Designing a minibinder against a putative tRNA methyltransferase

The target is a putative tRNA (adenine(37)-N6)-methyltransferase, possibly just one domain of it.

Target sequence: MITKIVVDADYSDGLRGIDDYSHLIILYWLDKVDRVRLTMRPQGKKDVPEVGIFACRCPWRPNPIGMTTVKALERKGNILTVKGLDVLDGTPLLDIKPYTPPYDAVEEMRCPDWVNNLEY

The binder is a 92-residue miniprotein.

Starting binder sequence: EEEEIRLVDSGELVVLKLEQLKRMIENSGESPKDSIRQLKRAIDQLRRGGFSRARLRAARNVARNIANSPDIDDRLIKAQARQIIRVIDRLL

Predicted complex (target, then binder):
């Protein structure tokens, strides 16, 4: 999916240097979320246990912040074109961060086996 | 055309949280219509007039009324209202 991310023209200088990154982390607000659920079964899958909202990436959170790492395709001025952001048109943008392995990649990590049962 | 998203300014975060609260109340089935009406007015005033101290205080009063309402039983709605109060307090 291709998405245009528009930074207000007043902030466009903040995009200086962003073309050197192939991937960006996009933080956005799921403004259509209309409830908070502190526990649920992620994606409703039968082989996934019920877990707390902070132990999964489901949207029914106290602050419905979405976070997605996307491929940067192009920048024209204050507009970034990215691939891999599955959001509704007009979804509020909160922030953009470059994906950088020293911050974002973890070599020795552990997660529950059920994470492999989710659709990504 | 493709999906398009735009960076919000920092003041808009209060509006986003007020809209979230309004949607939660609308979805709850227990909502007093005065709470929805008060939230709509507070949101409109902030969007049209900006984030003056007076308008932020008015929005905080609406959130406070919701947090303390005997007509609202949903504890997560009340928790969200209290979060809005705390966010506004840091701005004032």
């Amino acid at each position: 999916m291709i998405t245009k991310i528009v930074v207000d023209a007043d902030y466009s200088d903040g995009l200086r240097g962003i073309d050197d990154y192939s991937h960006l982390i996009i933080l956005y607000w799921l403004d259509k979320v209309d409830r908070v659920r502190l526990t649920m079964r992620p994606q409703g899958k039968k082989d996934v246990p019920e877990v707390g909202i902070f132990a999964c990436r489901c949207p029914w959170r106290p602050n419905p912040i979405g976070m997605t790492t996307v491929k940067a395709l192009e920048r024209k001025g204050n507009i970034l074109t990215v691939k891999g952001l599955d959001v509704l048109d007009g979804t509020p943008l909160l922030d953009i961060k470059p994906y950088t392995p020293p911050y974002d990649a973890v070599e020795e990590m552990r997660c529950p086996d059920w994470v492999n049962n989710l659709e990504y | 055309e493709e999906e398009e998203i735009r960076l919000v300014d920092s003041g808009e975060l209060v509006v986003l949280k007020l809209e979230q609260l309004k949607r939660m109340i609308e979805n709850s089935g227990e909502s007093p219509k005065d709470s929805i009406r008060q939230l709509k007015r507070a949101i409109d005033q902030l969007r049209r007039g900006g984030f003056s101290r007076a308008r932020l205080r008015a929005a905080r009063n609406v959130a406070r009324n919701i947090a303390n309402s005997p007509d609202i039983d949903d504890r997560l709605i009340k928790a969200q209202a209290r979060q809005i109060i705390r966010v506004i307090d840091r701005l004032l």

The site has two parts. The binder's first strand and adjoining loop pair with the target's backbone at Lys4, Val6, Gly90 and Leu93. Its first and fourth helices rest against target Trp29 and the loops around Val36 and Pro62. Nothing here has been assayed: all structures and effects on binding are model predictions. Every mutation is in the binder, and each variant is built on, and compared with, the best design so far.

1. Gln20→Tyr, in the first helix, likely gives a better binder than the starting design. The glutamine hydrogen-bonds to the backbone of target Pro62 and touches Pro64. Tyrosine keeps Pro64, adds packing against Trp29, Val33, Asp34 and Val36, and hydrogen-bonds to the backbones of Arg35 and Arg61. A large ring with a polar tip seems to suit this recess, where nonpolar side chains meet exposed backbone. Tyr20 is carried forward.

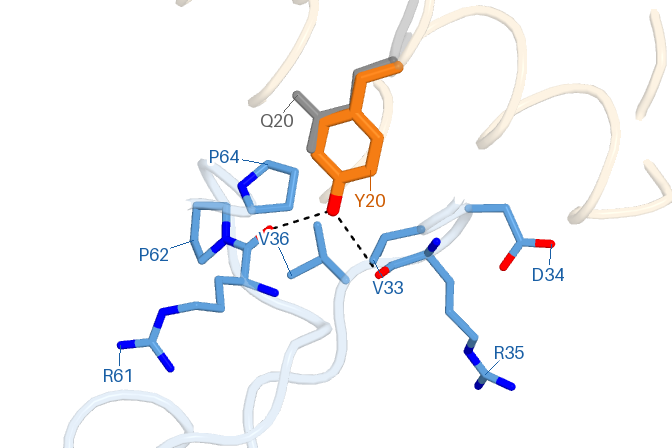
Gln20→Tyr among target Val33, Asp34, Arg35, Val36, Arg61 and Pro64, with the old side chain gray, the new one orange and target residues blue. Dashes in these pictures mark polar contacts in a single prediction; some don't hold up in repeat predictions, and the text doesn't count them.

2. Ile5→Gln, in the first strand, is predicted to make binding far worse. The isoleucine pairs with the backbone of target Lys4 and Val6 and packs against the target's Ile5, Thr91 and Leu93. With glutamine, the model cannot place the binder reliably. Burying a polar amide in this largely hydrophobic patch is probably costly, so isoleucine stays.

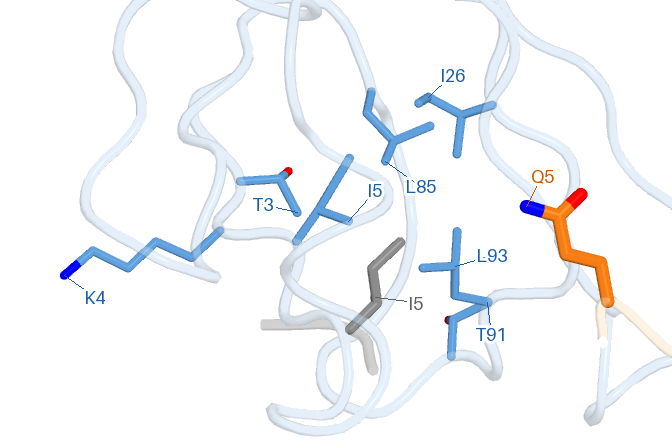
Ile5→Gln, laid onto the earlier design's pose, near target Ile5, Thr91 and Leu93.

3. For Arg6→Tyr, predicted affinity stays about level. Either residue at this strand position lies against target Val6 and makes a backbone hydrogen bond with Leu93. The main chain appears to matter more here than charge or aromaticity. Arginine is retained.

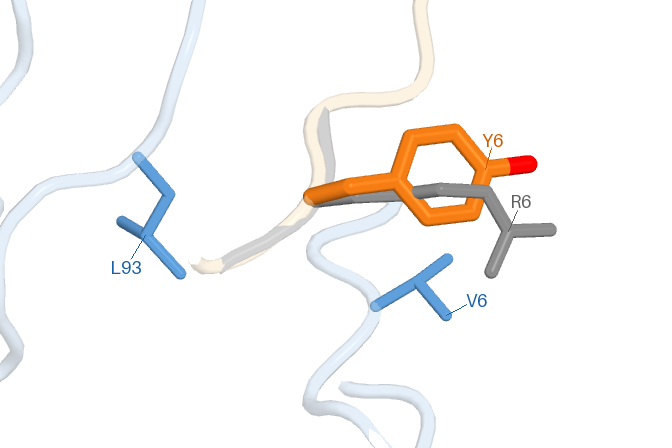
Arg6→Tyr beside target Val6 and Leu93.

4. Leu76→Tyr, in the fourth helix, is likely on par with the best design so far. Both side chains rest on target Val36 and Leu38. The larger ring finds no new partner, which may explain why it adds nothing. Leucine remains.

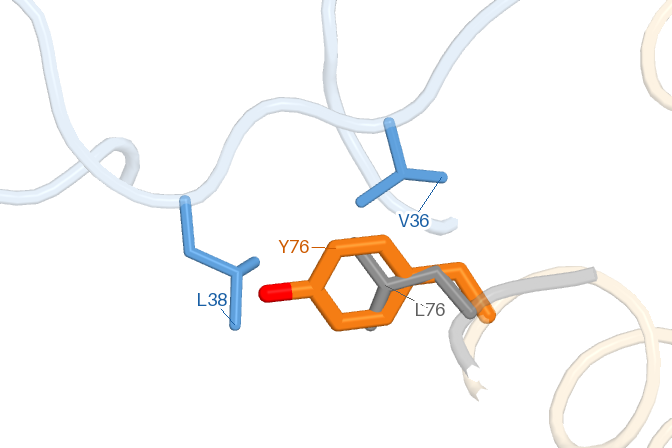
Leu76→Tyr beside target Val36 and Leu38.

5. Glu2→Arg with Leu13→Asn is predicted to weaken binding. In the best design so far, Glu2, in the opening loop, forms a salt bridge with target Lys4, and Leu13, in the first helix, touches Trp29. The variant has no dependable bound arrangement. Facing a lysine with arginine could be harmful, as could replacing a hydrophobic contact with a polar one, but the effects cannot be separated. Both mutations are dropped.

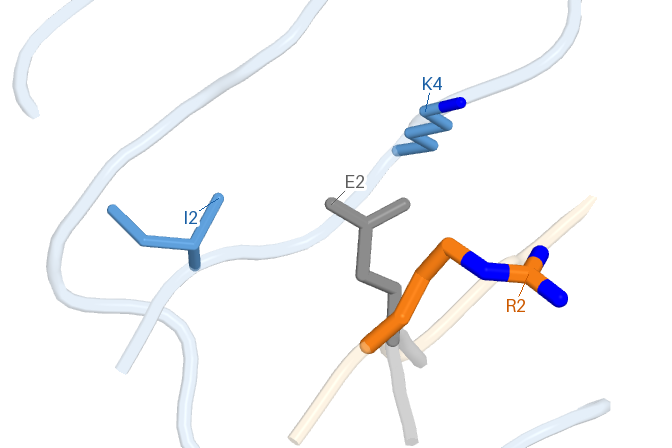
Glu2→Arg near target Ile2 and Lys4.

6. With Val8→Phe, predicted affinity falls sharply. The valine, in the loop after the strand, sits against target Pro92 and makes a backbone hydrogen bond with Leu93. The variant yields no trustworthy complex. The ring may be too bulky for a spot where the backbones approach so closely. Valine is kept.

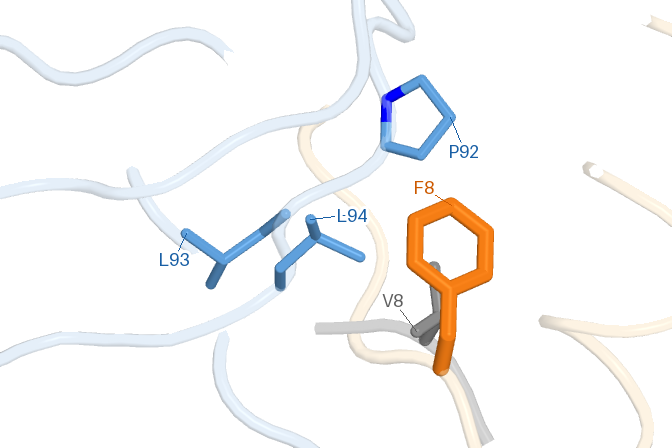
Val8→Phe, laid onto the earlier design's pose, near target Pro92, Leu93 and Leu94.

7. Glu4→Thr, in the strand, likely binds about as well as the best design so far. Threonine gives up the contact with target Val6 but keeps the hydrogen bonds to Asp89 and Gly90. These use the binder's backbone, which plausibly explains the tolerance. The mutation is not adopted here.

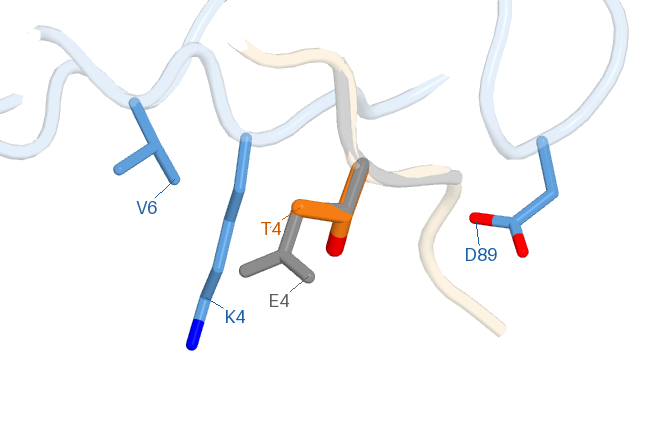
Glu4→Thr near target Lys4, Val6 and Asp89.

8. Glu4→Thr together with Lys17→Arg is predicted to improve binding. Thr4 behaves as before. In the first helix, Arg17 lies against target Trp29 and hydrogen-bonds to Asn63, just as lysine does. Nearby, binder Glu3 loses both a hydrogen bond and a like-charge approach to target Asp89. Since Glu4→Thr alone is neutral, arginine is the likelier source of the gain. Its flat guanidinium group may suit the tryptophan ring, though the unchanged partners do not establish this. Both mutations are carried forward.

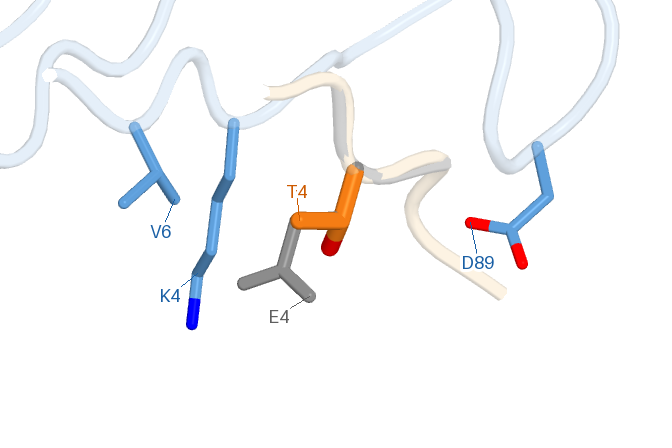
Glu4→Thr, in the variant that also carries Lys17→Arg, near target Lys4, Val6 and Asp89.

9. For Glu3→Lys, in the strand, predicted affinity rises. The backbone pairing with target Lys4 and the contact with Asp89 persist, while a contact with Leu88 gives way to a hydrogen bond with the backbone of Val87. Lysine can donate to a backbone carbonyl, as glutamate cannot, and its charge probably suits a loop bearing Asp86 and Asp89. Lys3 is kept.

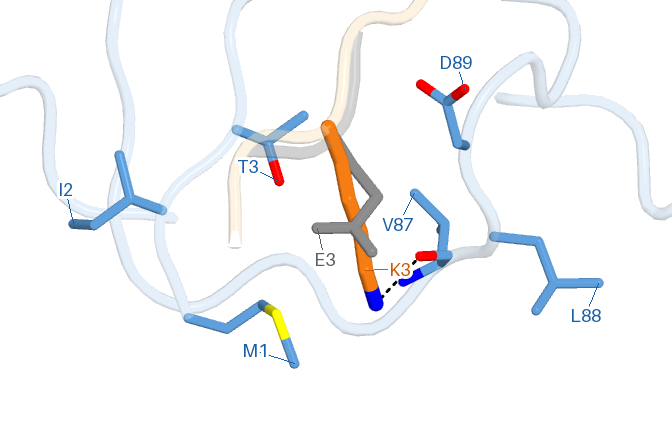
Glu3→Lys near target Val87, Leu88 and Asp89.

10. Thr4→Glu, a reversion, likely matches the best design so far. Glutamate regains the contact with target Val6, and the bonds to Asp89 and Gly90 are unchanged. This supports Arg17 as the useful mutation in variant 8. Threonine stays.

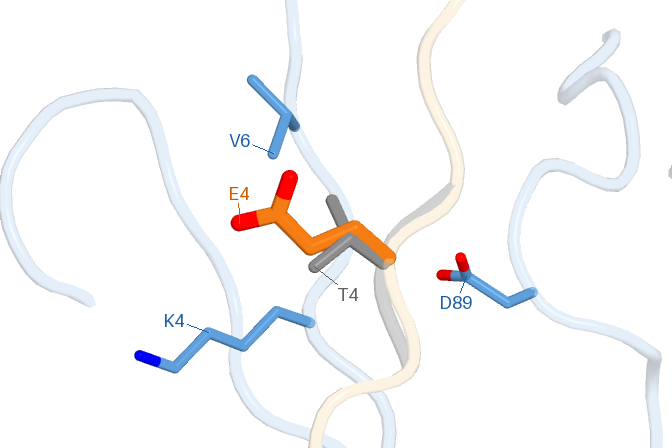
Thr4→Glu near target Lys4, Val6 and Asp89.

11. Lys3→Val is predicted to make binding much worse. Valine preserves the strand pairing and packs against target Met1, Thr3 and Val87, but loses the hydrogen bond to Val87 and the contact with Asp89. Farther away, binder Tyr20 picks up Trp29 while losing Asp34, Arg35 and Val36. The new packing apparently cannot replace lysine's reach and charge, so lysine remains.

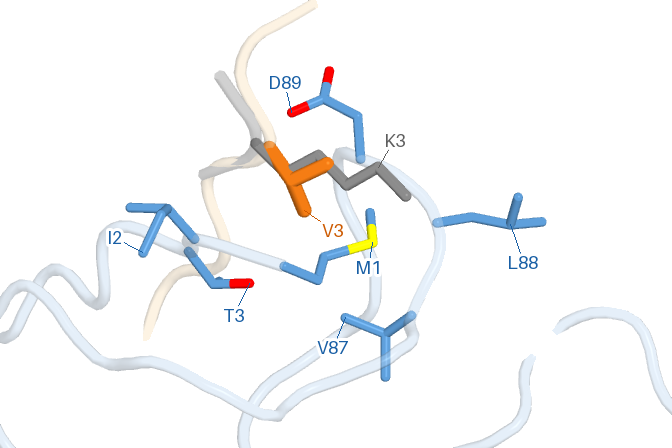
Lys3→Val near target Met1, Thr3, Val87 and Asp89.

12. With Val8→Pro, predicted affinity drops steeply, and the model settles on no reliable binding mode. Proline lacks an amide hydrogen and constrains the backbone, so it could disrupt valine's pairing with target Leu93 and its fit against Pro92. Together with variant 6, this suggests a position sensitive to both size and backbone geometry. Valine again stays.

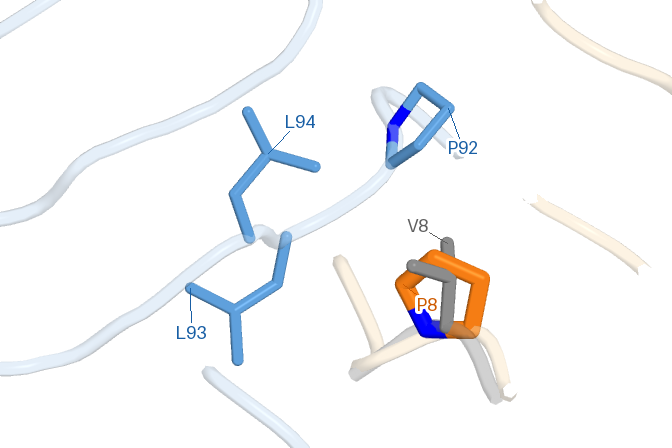
Val8→Pro near target Pro92, Leu93 and Leu94.

13. Leu16→Met with Arg23→Pro, both in the first helix, likely gives a far poorer binder. Methionine keeps leucine's contacts with target Trp29 and Pro92. Arg23 hydrogen-bonds to the backbones of target Asp31 and Val33 and touches Asp31, Lys32 and Asp34, whereas proline retains only Asp34. Binder Asn27 also loses Asp34. The missing bonds and proline's tendency to distort helices make it the stronger suspect, but neither mutation is tried alone. Both are discarded.

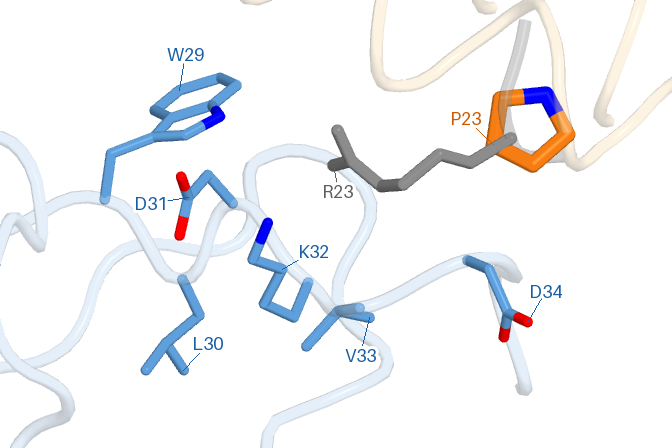
Arg23→Pro near target Asp31, Lys32, Val33 and Asp34.

14. Asp9→Asn, in the loop after the strand, is predicted to strengthen binding. Neither residue touches the target consistently, so the contacts do not explain the gain. Removing a negative charge might alter the loop's shape or longer-range electrostatics. Asn9 is carried forward.

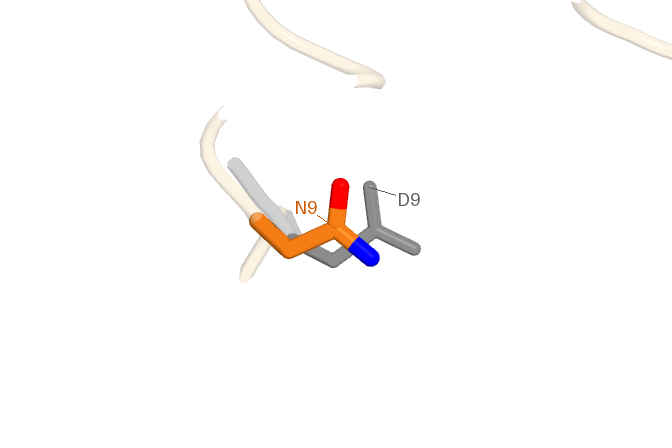
Asp9→Asn, with no target residue close enough to be drawn.

15. For Lys3→Leu with Met24→Leu, predicted affinity falls. Leu3 touches target Met1 and Asp89 and adds backbone pairing with Ile2, but loses the hydrogen bond to Val87. In the first helix, Leu24 keeps methionine's contact with target Val36 and adds Asp34 and Arg35. Binder Asn27 gains a hydrogen bond to the Asp34 backbone, while Tyr20 loses touch with that residue. The result fits a preference for lysine at position 3, although Leu24 may contribute. Neither mutation is kept.

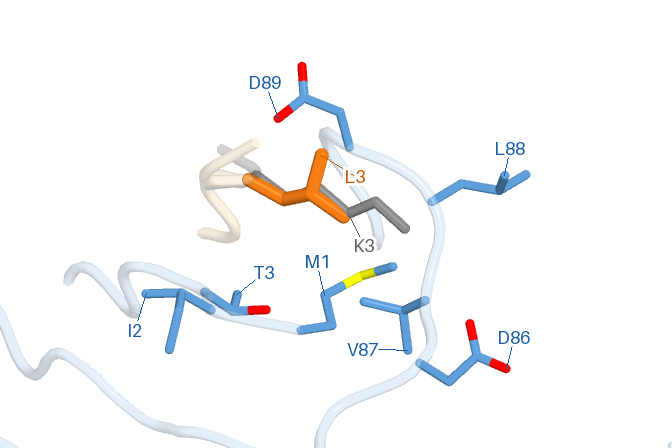
Lys3→Leu near target Met1, Ile2, Val87 and Asp89.

16. Asp44→Ser, in the second helix, is likely on par with the best design so far. Neither residue makes a lasting target contact, and here removing a negative charge brings no evident benefit. Aspartate remains.

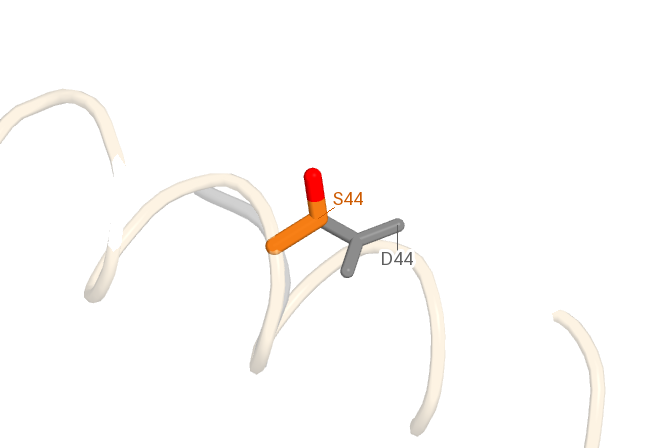
Asp44→Ser, with no target residue close enough to be drawn.

The best design overall is variant 14, which carries Glu3→Lys, Glu4→Thr, Asp9→Asn, Lys17→Arg and Gln20→Tyr. It is predicted to bind far better than the starting design, and its interface is modelled with confidence.

Final binder sequence: EEKTIRLVNSGELVVLRLEYLKRMIENSGESPKDSIRQLKRAIDQLRRGGFSRARLRAARNVARNIANSPDIDDRLIKAQARQIIRVIDRLL

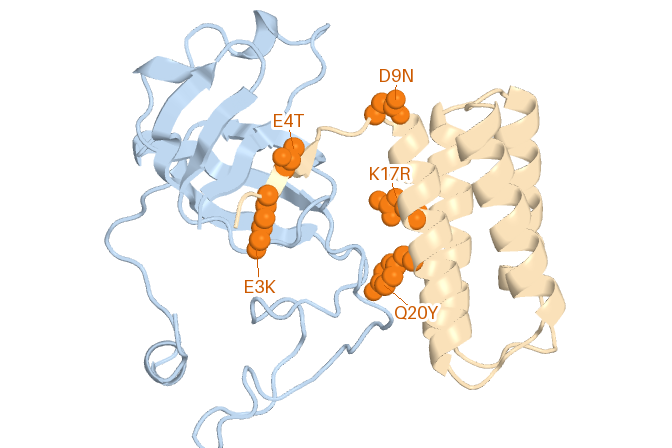
The final complex, with the target pale blue, the binder pale orange and the side chains that differ from the start as orange spheres.

The predictions favor a binder that preserves backbone pairing from position 3 through position 8. Along that stretch they favor hydrophobic isoleucine at 5, compact valine at 8, and lysine at 3, which reaches the target's acidic loop at Val87 and Asp89. Binder Leu7 also packs against target Val7, Tyr11, Leu93 and Leu94, though it is never varied.

On the first helix, they favor tyrosine at 20, combining packing with hydrogen bonds to the target's backbone, and probably arginine at 17, against target Trp29 and Asn63. Asparagine is preferred to aspartate at 9, for unclear reasons. Positions 4, 6, 44 and 76 tolerate the alternatives tried.

They disfavor polar glutamine at 5, a bulky ring or proline at 8, and valine at 3. Evidence from paired mutations, which is less certain, also argues against leucine at 3 and proline in place of Arg23, and for leaving Glu2 and Leu13 as they are.